Mutating a minibinder against a Pseudomonas protein

The target is the large polyvalent protein associated domain-containing protein from Pseudomonas, or possibly one domain of it.

Target sequence: MKTKKIKSIINNVEKYVTFKYDSTHIKLKFSEADNFTKVYTAEDIYQCLAKVRADFPHIKFLCKGAKINVRPSSMASQMSGGMVAYELTLGKRATREDLVNIFDFEEHNLTSDPNEQYNFYKKWITSIGADRTETADPKDSND

Starting binder sequence: REEEEEKKIELRIEIEFFQDWFLEFMEEEENLSPKAIKRAFRPFDRFFEKMFEKYGSEEFEEPFRRFFKIFFRRR

Folding the sequences together gives this model.
């Protein structure tokens, strides 16, 4: 397993917490101090992190994976185990340049609720779909 | 209704992500032999399973068949 230390906020105090993870077999465990949690499993490490965040709502994890606008595509999930994800901007297509590591430091636009991340993703899809209505050429598709 | 249109947009976006990752992965692979191609697709198996489960085979398969025809004709 690999080890990653993340800055967090607990009771308004900055503290480092520890993750141990396996991005191939999709295993994550978390330690606030000396004792590690159970092993979390999911479809990817991004979702494992979401489960940790749900189980420890008193901890603010200062990482990209907790950002409201960060989510892996299905391909990022499969190819990286969810270790990299897209940082999404409304109205803008995402490219490989928008990939961030979910454990990288972040202090802005964080959410403790994974449903807010999913809701932002749905808004983003709609914002891109509006742009695509102008790019469709019916003449090309009907030949 | 709006949900169905949203799903169609989502599917097209997922296909664009697949194409980007696939092209990058294949650029790292210099040899496009039949065996190398089989190995290259193995990491994508779960992606295809999820796409078939969520969107059905008909709408999902056409864009990929067209992409693969063009890609393998060039190489």
């Amino acid at each position: 397993m690999k080890t990653k230390k993340i800055k967090s906020i607990i009771n308004n105090v900055e503290k480092y917490v520890t993750f141990k993870y396996d991005s191939t077999h999709i295993k994550l465990k978390f330690s606030e101090a000396d004792n590690f949690t159970k092993v979390y499993t999911a479809e990817d490490i991004y979702q494992c992190l979401a489960k940790v965040r749900a189980d420890f709502p008193h901890i603010k994890f200062l990482c990209k994976g907790a950002k409201i606008n960060v989510r892996p595509s299905s391909m990022a999930s499969q190819m990286s185990g969810g270790m990299v994800a897209y940082e999404l901007t409304l109205g803008k297509r995402a490219t490989r340049e928008d990939l961030v590591n979910i454990f990288d430091f972040e202090e802005h636009n964080l959410t403790s609720d994974p449903n807010e991340q999913y809701n932002f993703y749905k808004k983003w899809i709609t914002s891109i779909g509006a742009d695509r209505t102008e790019t469709a050429d019916p003449k090309d598709s009907n030949d | 209704r709006e949900e169905e249109e949203e799903k169609k947009i989502e599917l097209r976006i997922e296909i664009e992500f697949f194409q980007d990752w696939f092209l990058e992965f294949m650029e790292e692979e210099e040899n496009l032999s039949p065996k190398a191609i089989k190995r290259a697709f193995r990491p994508f198996d779960r992606f295809f399973e999820k796409m078939f489960e969520k969107y059905g085979s008909e709408e999902f398969e056409e864009p990929f068949r067209r992409f693969f025809k063009i890609f393998f004709r060039r190489r």

Every structure and effect reported here rests on a computer's prediction of the interface, not on measurement.

What happens when the binder's Arg12 goes to Gly and Phe47 to His? Arg12 lies against the target's like-charged Arg132, and Phe47 packs on the target's Ser74 and Met75. The variant ranks far lower than its parent, the starting design, and has no reliable pose. Glycine may loosen the first helix, or histidine may be too polar for the Met75 surface.

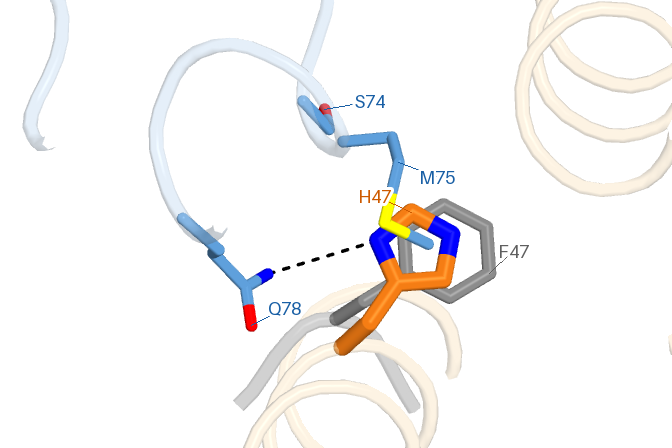
Phe47 to His beside the target's Ser74, Met75 and Gln78, with the old side chain gray, the new one orange and target residues blue. Throughout, dashed lines are the polar contacts of just the one model drawn; some don't hold up in repeat predictions, and the text doesn't count them.

How does the parent respond to Ile9 to Thr with Phe67 to Tyr? Ile9 rests on the target's Ile125 and Gly129, while Phe67, in the third helix, has no lasting target contact. Predicted affinity increases, and this becomes the parent. Thr9 keeps the same partners, Tyr67 stays off the interface, and the binder's Pro43 now reaches the target's Gln78. Threonine's branched shape may substitute for isoleucine's, but the contacts do not single out either mutation.

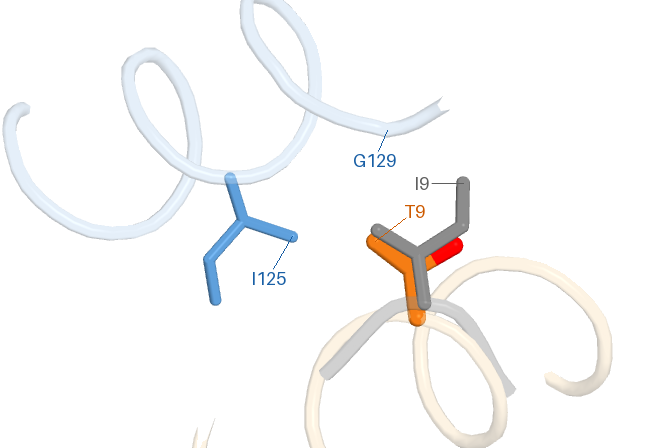
Ile9 to Thr, with the target's Ile125 and Gly129.

What about Glu10 to Arg with Phe47 to Tyr? Glu10 hydrogen-bonds to the target's Tyr121 and packs on it and Ile125, while Phe47 covers the target's Ser74 and Met75. The pair is predicted to bind far worse, with no dependable placement. Arginine brings positive charge near the target's Lys122 and tyrosine adds a hydroxyl to a packed ring, so either could be responsible.

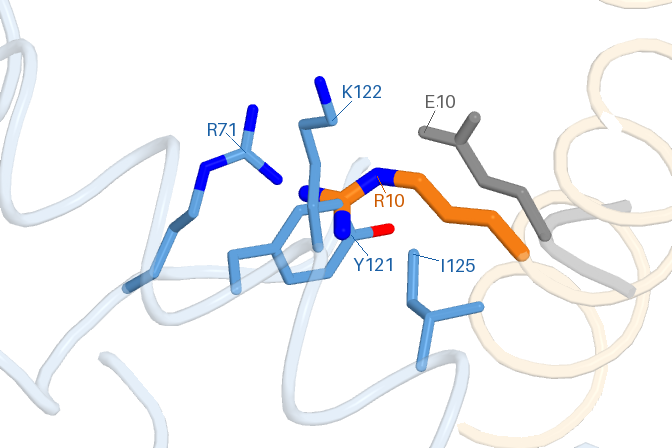
Glu10 to Arg, laid onto the parent's pose, with the target's Arg71, Tyr121, Lys122 and Ile125.

What does Phe47 to Val do alone, at that same patch of the target's Ser74 and Met75? It ranks far lower, and the pose is uncertain. Valine is nonpolar but short, so this position probably needs the reach and flat face of the ring as well as its greasiness.

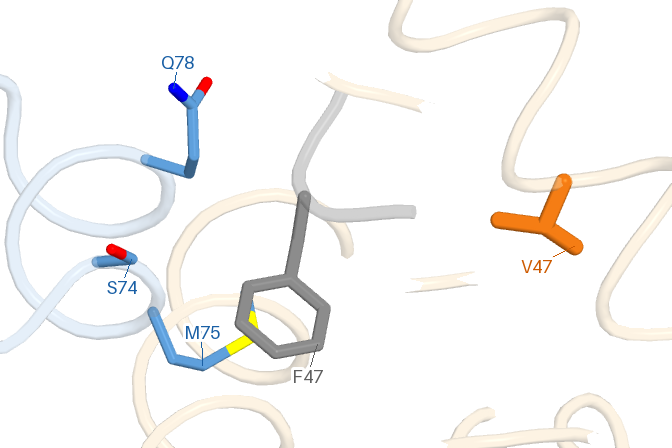
Phe47 to Val, laid onto the parent's pose, with the target's Ser74, Met75 and Gln78.

Suppose Glu10 goes to Leu and Glu14 to Ile: what follows? Glu10 bonds to the target's Tyr121, and Glu14 hydrogen-bonds to both the backbone and side chain of the target's Ser74. Predicted affinity decreases sharply, and no convincing complex emerges. Neither new side chain can form hydrogen bonds, a plausible cause, though the two losses cannot be separated.

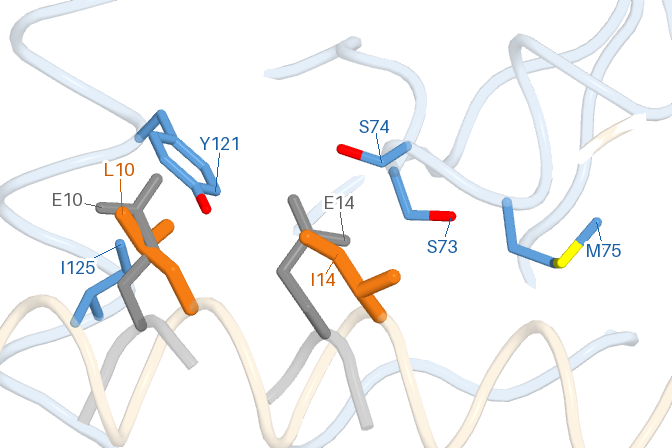
Glu10 to Leu and Glu14 to Ile, laid onto the parent's pose, with the target's Ser73, Ser74, Met75, Tyr121 and Ile125.

How do Glu10 to Asp and Glu16 to Asp fare together? Glu10 reaches the target's Tyr121 and Ile125, and Glu16 forms a salt bridge with the target's Arg93. The variant is predicted to bind much more weakly and cannot be placed with confidence. Both charges survive, which suggests that length matters at one or both positions, or that aspartate suits the helix less well.

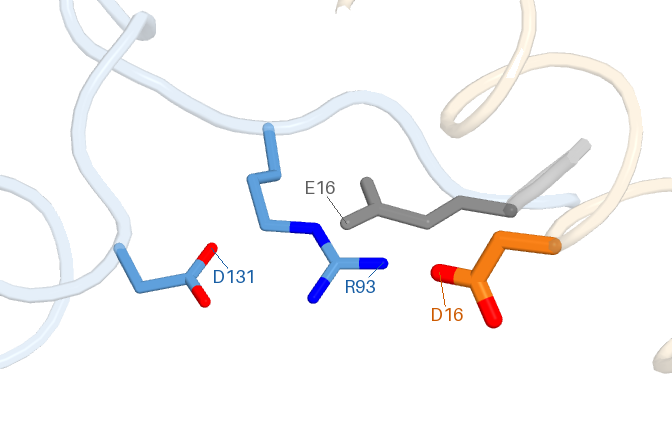
Glu16 to Asp, laid onto the parent's pose, with the target's Arg93 and Asp131.

What comes of Met51 to Tyr, where the binder's methionine only grazes the target's Ser74? This trial ranks far below the parent and yields no trustworthy pose. So light a contact hardly explains the drop, although a rigid ring might crowd a space that flexible methionine fits.

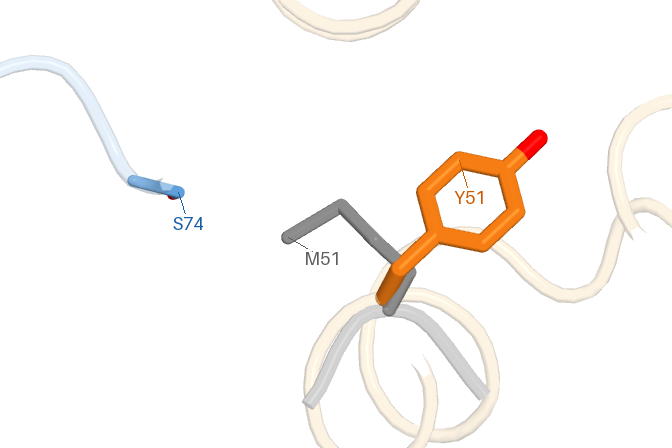
Met51 to Tyr, with the target's Ser74.

And Glu24 to Leu with Phe47 to Tyr? Glu24 lies along the target's Arg96, and Phe47 on the target's Ser74 and Met75. The design is predicted to bind far worse, again without a settled pose. Both variants carrying Tyr47 have dropped steeply, which casts suspicion on the hydroxyl, but removing an acid beside Arg96 could also contribute.

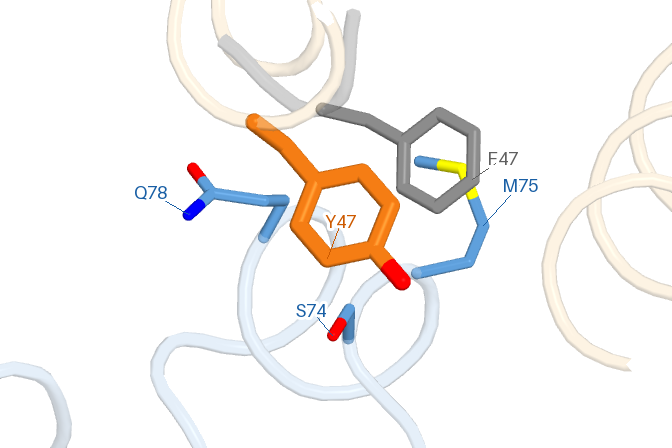
Phe47 to Tyr, laid onto the parent's pose, with the target's Ser74, Met75 and Gln78.

What is the effect of Glu10 to Val by itself, at the contact with the target's Tyr121 and Ile125? Predicted affinity decreases greatly, and the binder's placement becomes unreliable. This isolates position 10 as sensitive. Valine cannot hydrogen-bond to Tyr121 and favors helices less than glutamate, and both may count.

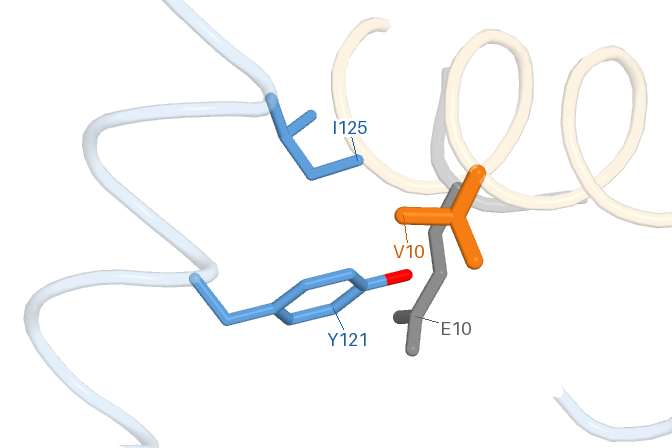
Glu10 to Val, with the target's Tyr121 and Ile125.

Where does Phe17 to Leu lead? The binder's ring sits among the target's Ser73, Tyr86, Ala94 and Trp124. The variant is predicted to bind more tightly and becomes the parent. Leu17 gives up Trp124 but keeps the other partners. Elsewhere, the binder's Glu6 gains a salt bridge to the target's Lys122, and its Arg46 a hydrogen bond to the target's Gln78. A smaller nonpolar side chain may let the helices settle more comfortably.

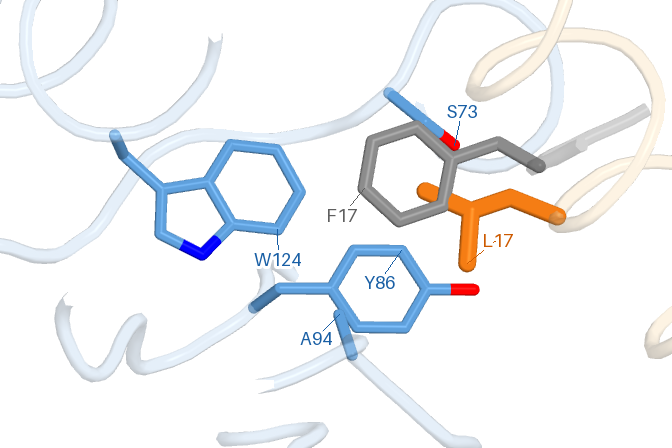
Phe17 to Leu, with the target's Ser73, Tyr86, Ala94 and Trp124.

What do Arg39 to His and Pro43 to Ala do in the binder's second helix? Arg39 has no persistent target contact, while Pro43 packs on the target's Gln78 and Met79. The design ranks far higher, and both mutations pass into the parent. His39 hydrogen-bonds to the backbone of Met79, Ala43 retains proline's partners, and the binder's Ala40 now packs on Met79 too. The new bond may help, as may a more regular helix without proline, but neither mutation is tested alone.

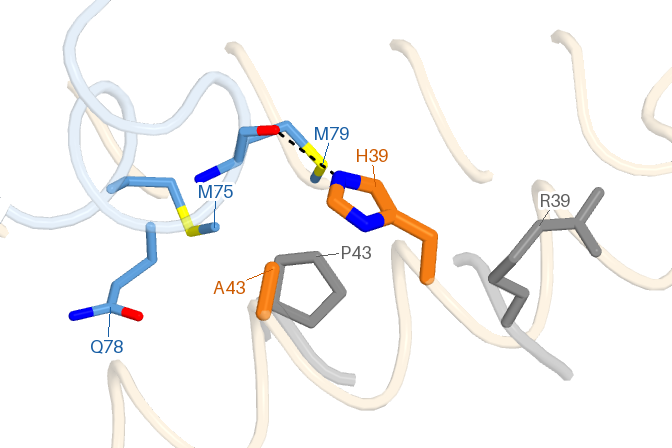
Arg39 to His and Pro43 to Ala, with the target's Met75, Gln78 and Met79.

How does this parent take Glu6 to Phe with Ala40 to Ser? Glu6 rests against the target's Lys122, and Ala40 against the target's Met79. It is predicted to bind much worse. Phe6 packs on the target's Lys122 and Ile125, and the binder's Asp20 gains a hydrogen bond to the backbone of the target's Arg96, but Ser40 slips off Met79. That slip, or the loss of an acid beside Lys122, may outweigh the added contacts.

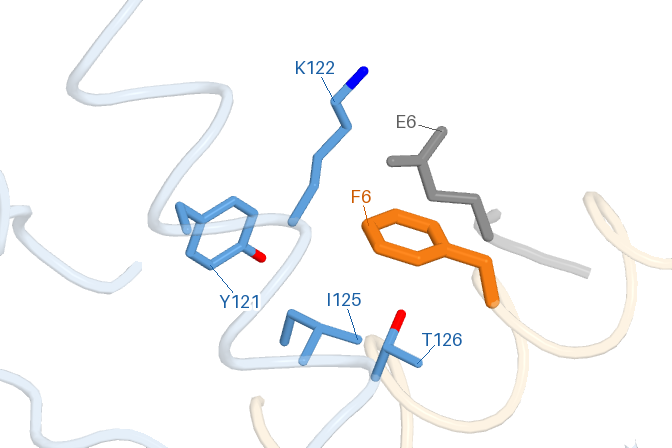
Glu6 to Phe, with the target's Tyr121, Lys122, Ile125 and Thr126.

What, then, does Ala40 to Ser do alone against the target's Met79? It ranks far lower. Ser40 still touches Met79 here, but the binder's Phe44 no longer does. In both serine variants, a polar hydroxyl seems to disturb the packing around this methionine. Since it suffices for a large drop, the effect of Phe6 remains unknown.

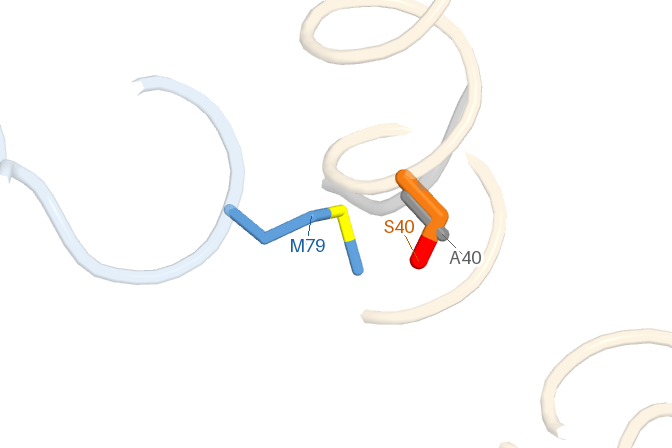
Ala40 to Ser, with the target's Met79.

What happens with Glu16 to Met and Glu24 to Leu? These acids form salt bridges with the target's Arg93 and Arg96, respectively. Predicted affinity decreases steeply. The new side chains still pack on the arginines but cannot pair with their charges. The binder's Glu27 picks up a bridge to Arg96, while its Thr9 loses the target's Ile125 and its Glu10 loses the target's Tyr121. One or both acids probably help hold the first helix in position.

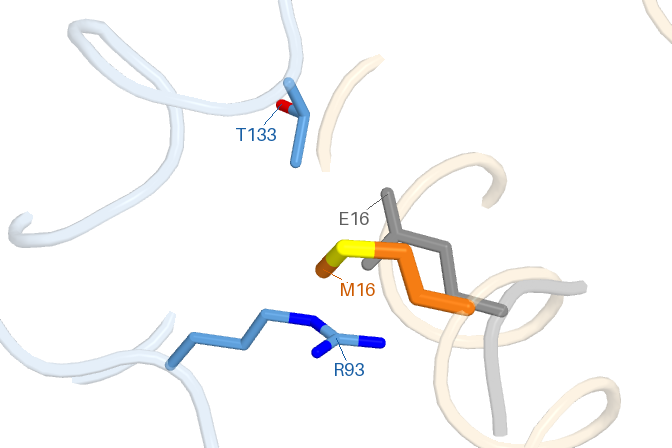
Glu16 to Met, with the target's Arg93 and Thr133.

What of Ile13 to Thr with Ile70 to Ala? Ile13 packs on the target's Trp124 and Ile128, and Ile70, in the fourth helix, makes no regular target contact. The pair is predicted to bind better and is carried forward as the parent. Thr13 keeps only Trp124, the binder's Thr9 takes up Ile128, and Ala70 stays off the target. Less bulk may ease the first helix into place, though an indirect effect of Ala70 is also possible.

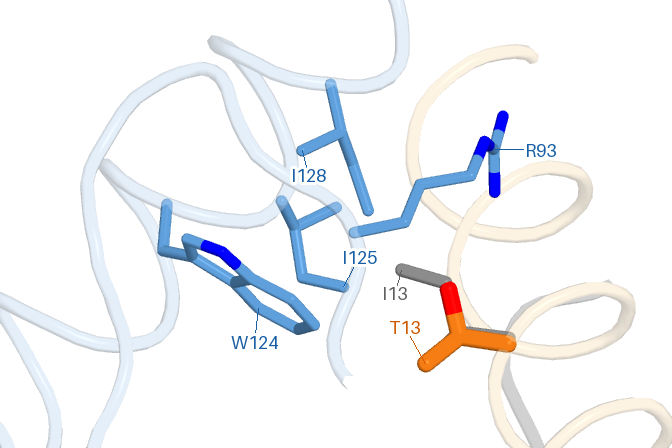
Ile13 to Thr, with the target's Arg93, Trp124, Ile125 and Ile128.

How does Met51 to Ala turn out, given the methionine's faint contact with the target's Ser74? It is predicted to bind more weakly. Ala51 makes no lasting target contact, and the binder's Glu14 loses its hydrogen bond to the Ser74 side chain. With both tyrosine and alanine ranking lower, methionine may be the right size to support its neighbors.

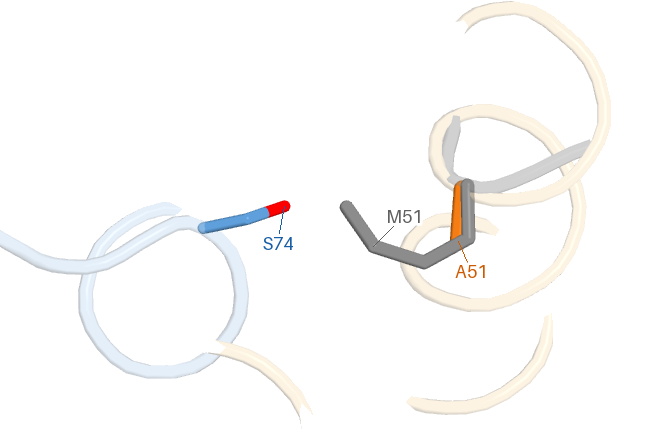
Met51 to Ala, with the target's Ser74.

What does Glu10 to Gln change? In this parent, Glu10 packs on the target's Tyr121 and Ile125, hydrogen-bonds to Tyr121 and forms a salt bridge with the target's Lys122. The variant ranks far lower. Gln10 keeps the packing but neither polar link. The binder's Phe44 also loses the target's Met79, while its Thr13 gains the target's Ile125 and its Asp20 a bridge to the target's Arg96. Glutamine has nearly glutamate's shape, so charge appears to matter, and the earlier aspartate variant hints that length may too.

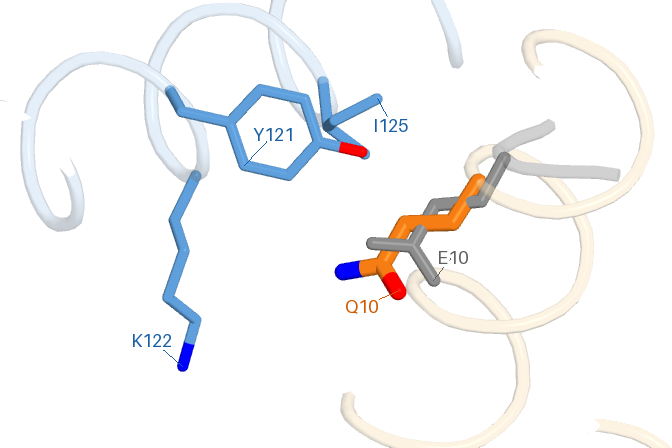
Glu10 to Gln, with the target's Tyr121, Lys122 and Ile125.

The best design overall carries Ile9 to Thr, Ile13 to Thr, Phe17 to Leu, Arg39 to His, Pro43 to Ala, Phe67 to Tyr and Ile70 to Ala. It ranks far higher than the start, and its interface is confidently predicted.

Final binder sequence: REEEEEKKTELRTEIELFQDWFLEFMEEEENLSPKAIKHAFRAFDRFFEKMFEKYGSEEFEEPFRRYFKAFFRRR

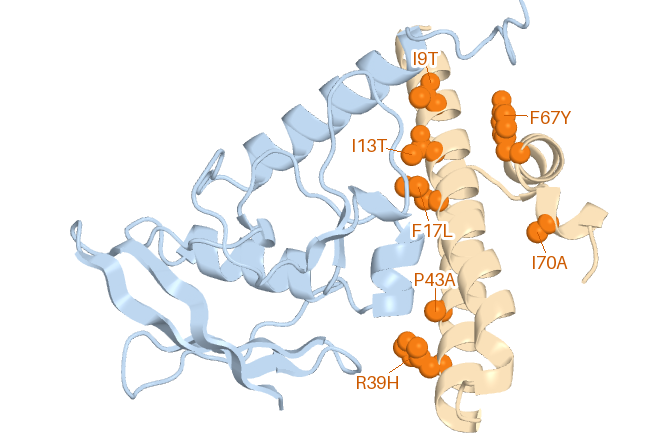
The whole final complex, with the target pale blue, the binder pale orange and side chains that differ from the start as orange spheres.

On the binder's first helix, the predictions favor glutamate at position 10, facing the target's Tyr121 and Lys122, and leucine over phenylalanine at 17. On evidence from paired mutations, they also favor threonines at 9 and 13 against the target's Trp124 to Gly129 stretch, and glutamates at 14, 16 and 24 for the target's Ser74, Arg93 and Arg96. The binder's Trp21, never mutated, packs among the target's Met75, Ala76, Met79, Val84 and Leu99 and hydrogen-bonds to its Tyr86.

On the second helix, the predictions favor His39 with small, nonpolar Ala40 and Ala43 around the target's Met79, Phe47 on the target's Ser74 and Met75, and Met51 alongside. They disfavor losing the charge at 10, adding a hydroxyl at 40, shrinking 47, putting tyrosine or alanine at 51, and exchanging the binder's paired-up acids for nonpolar side chains.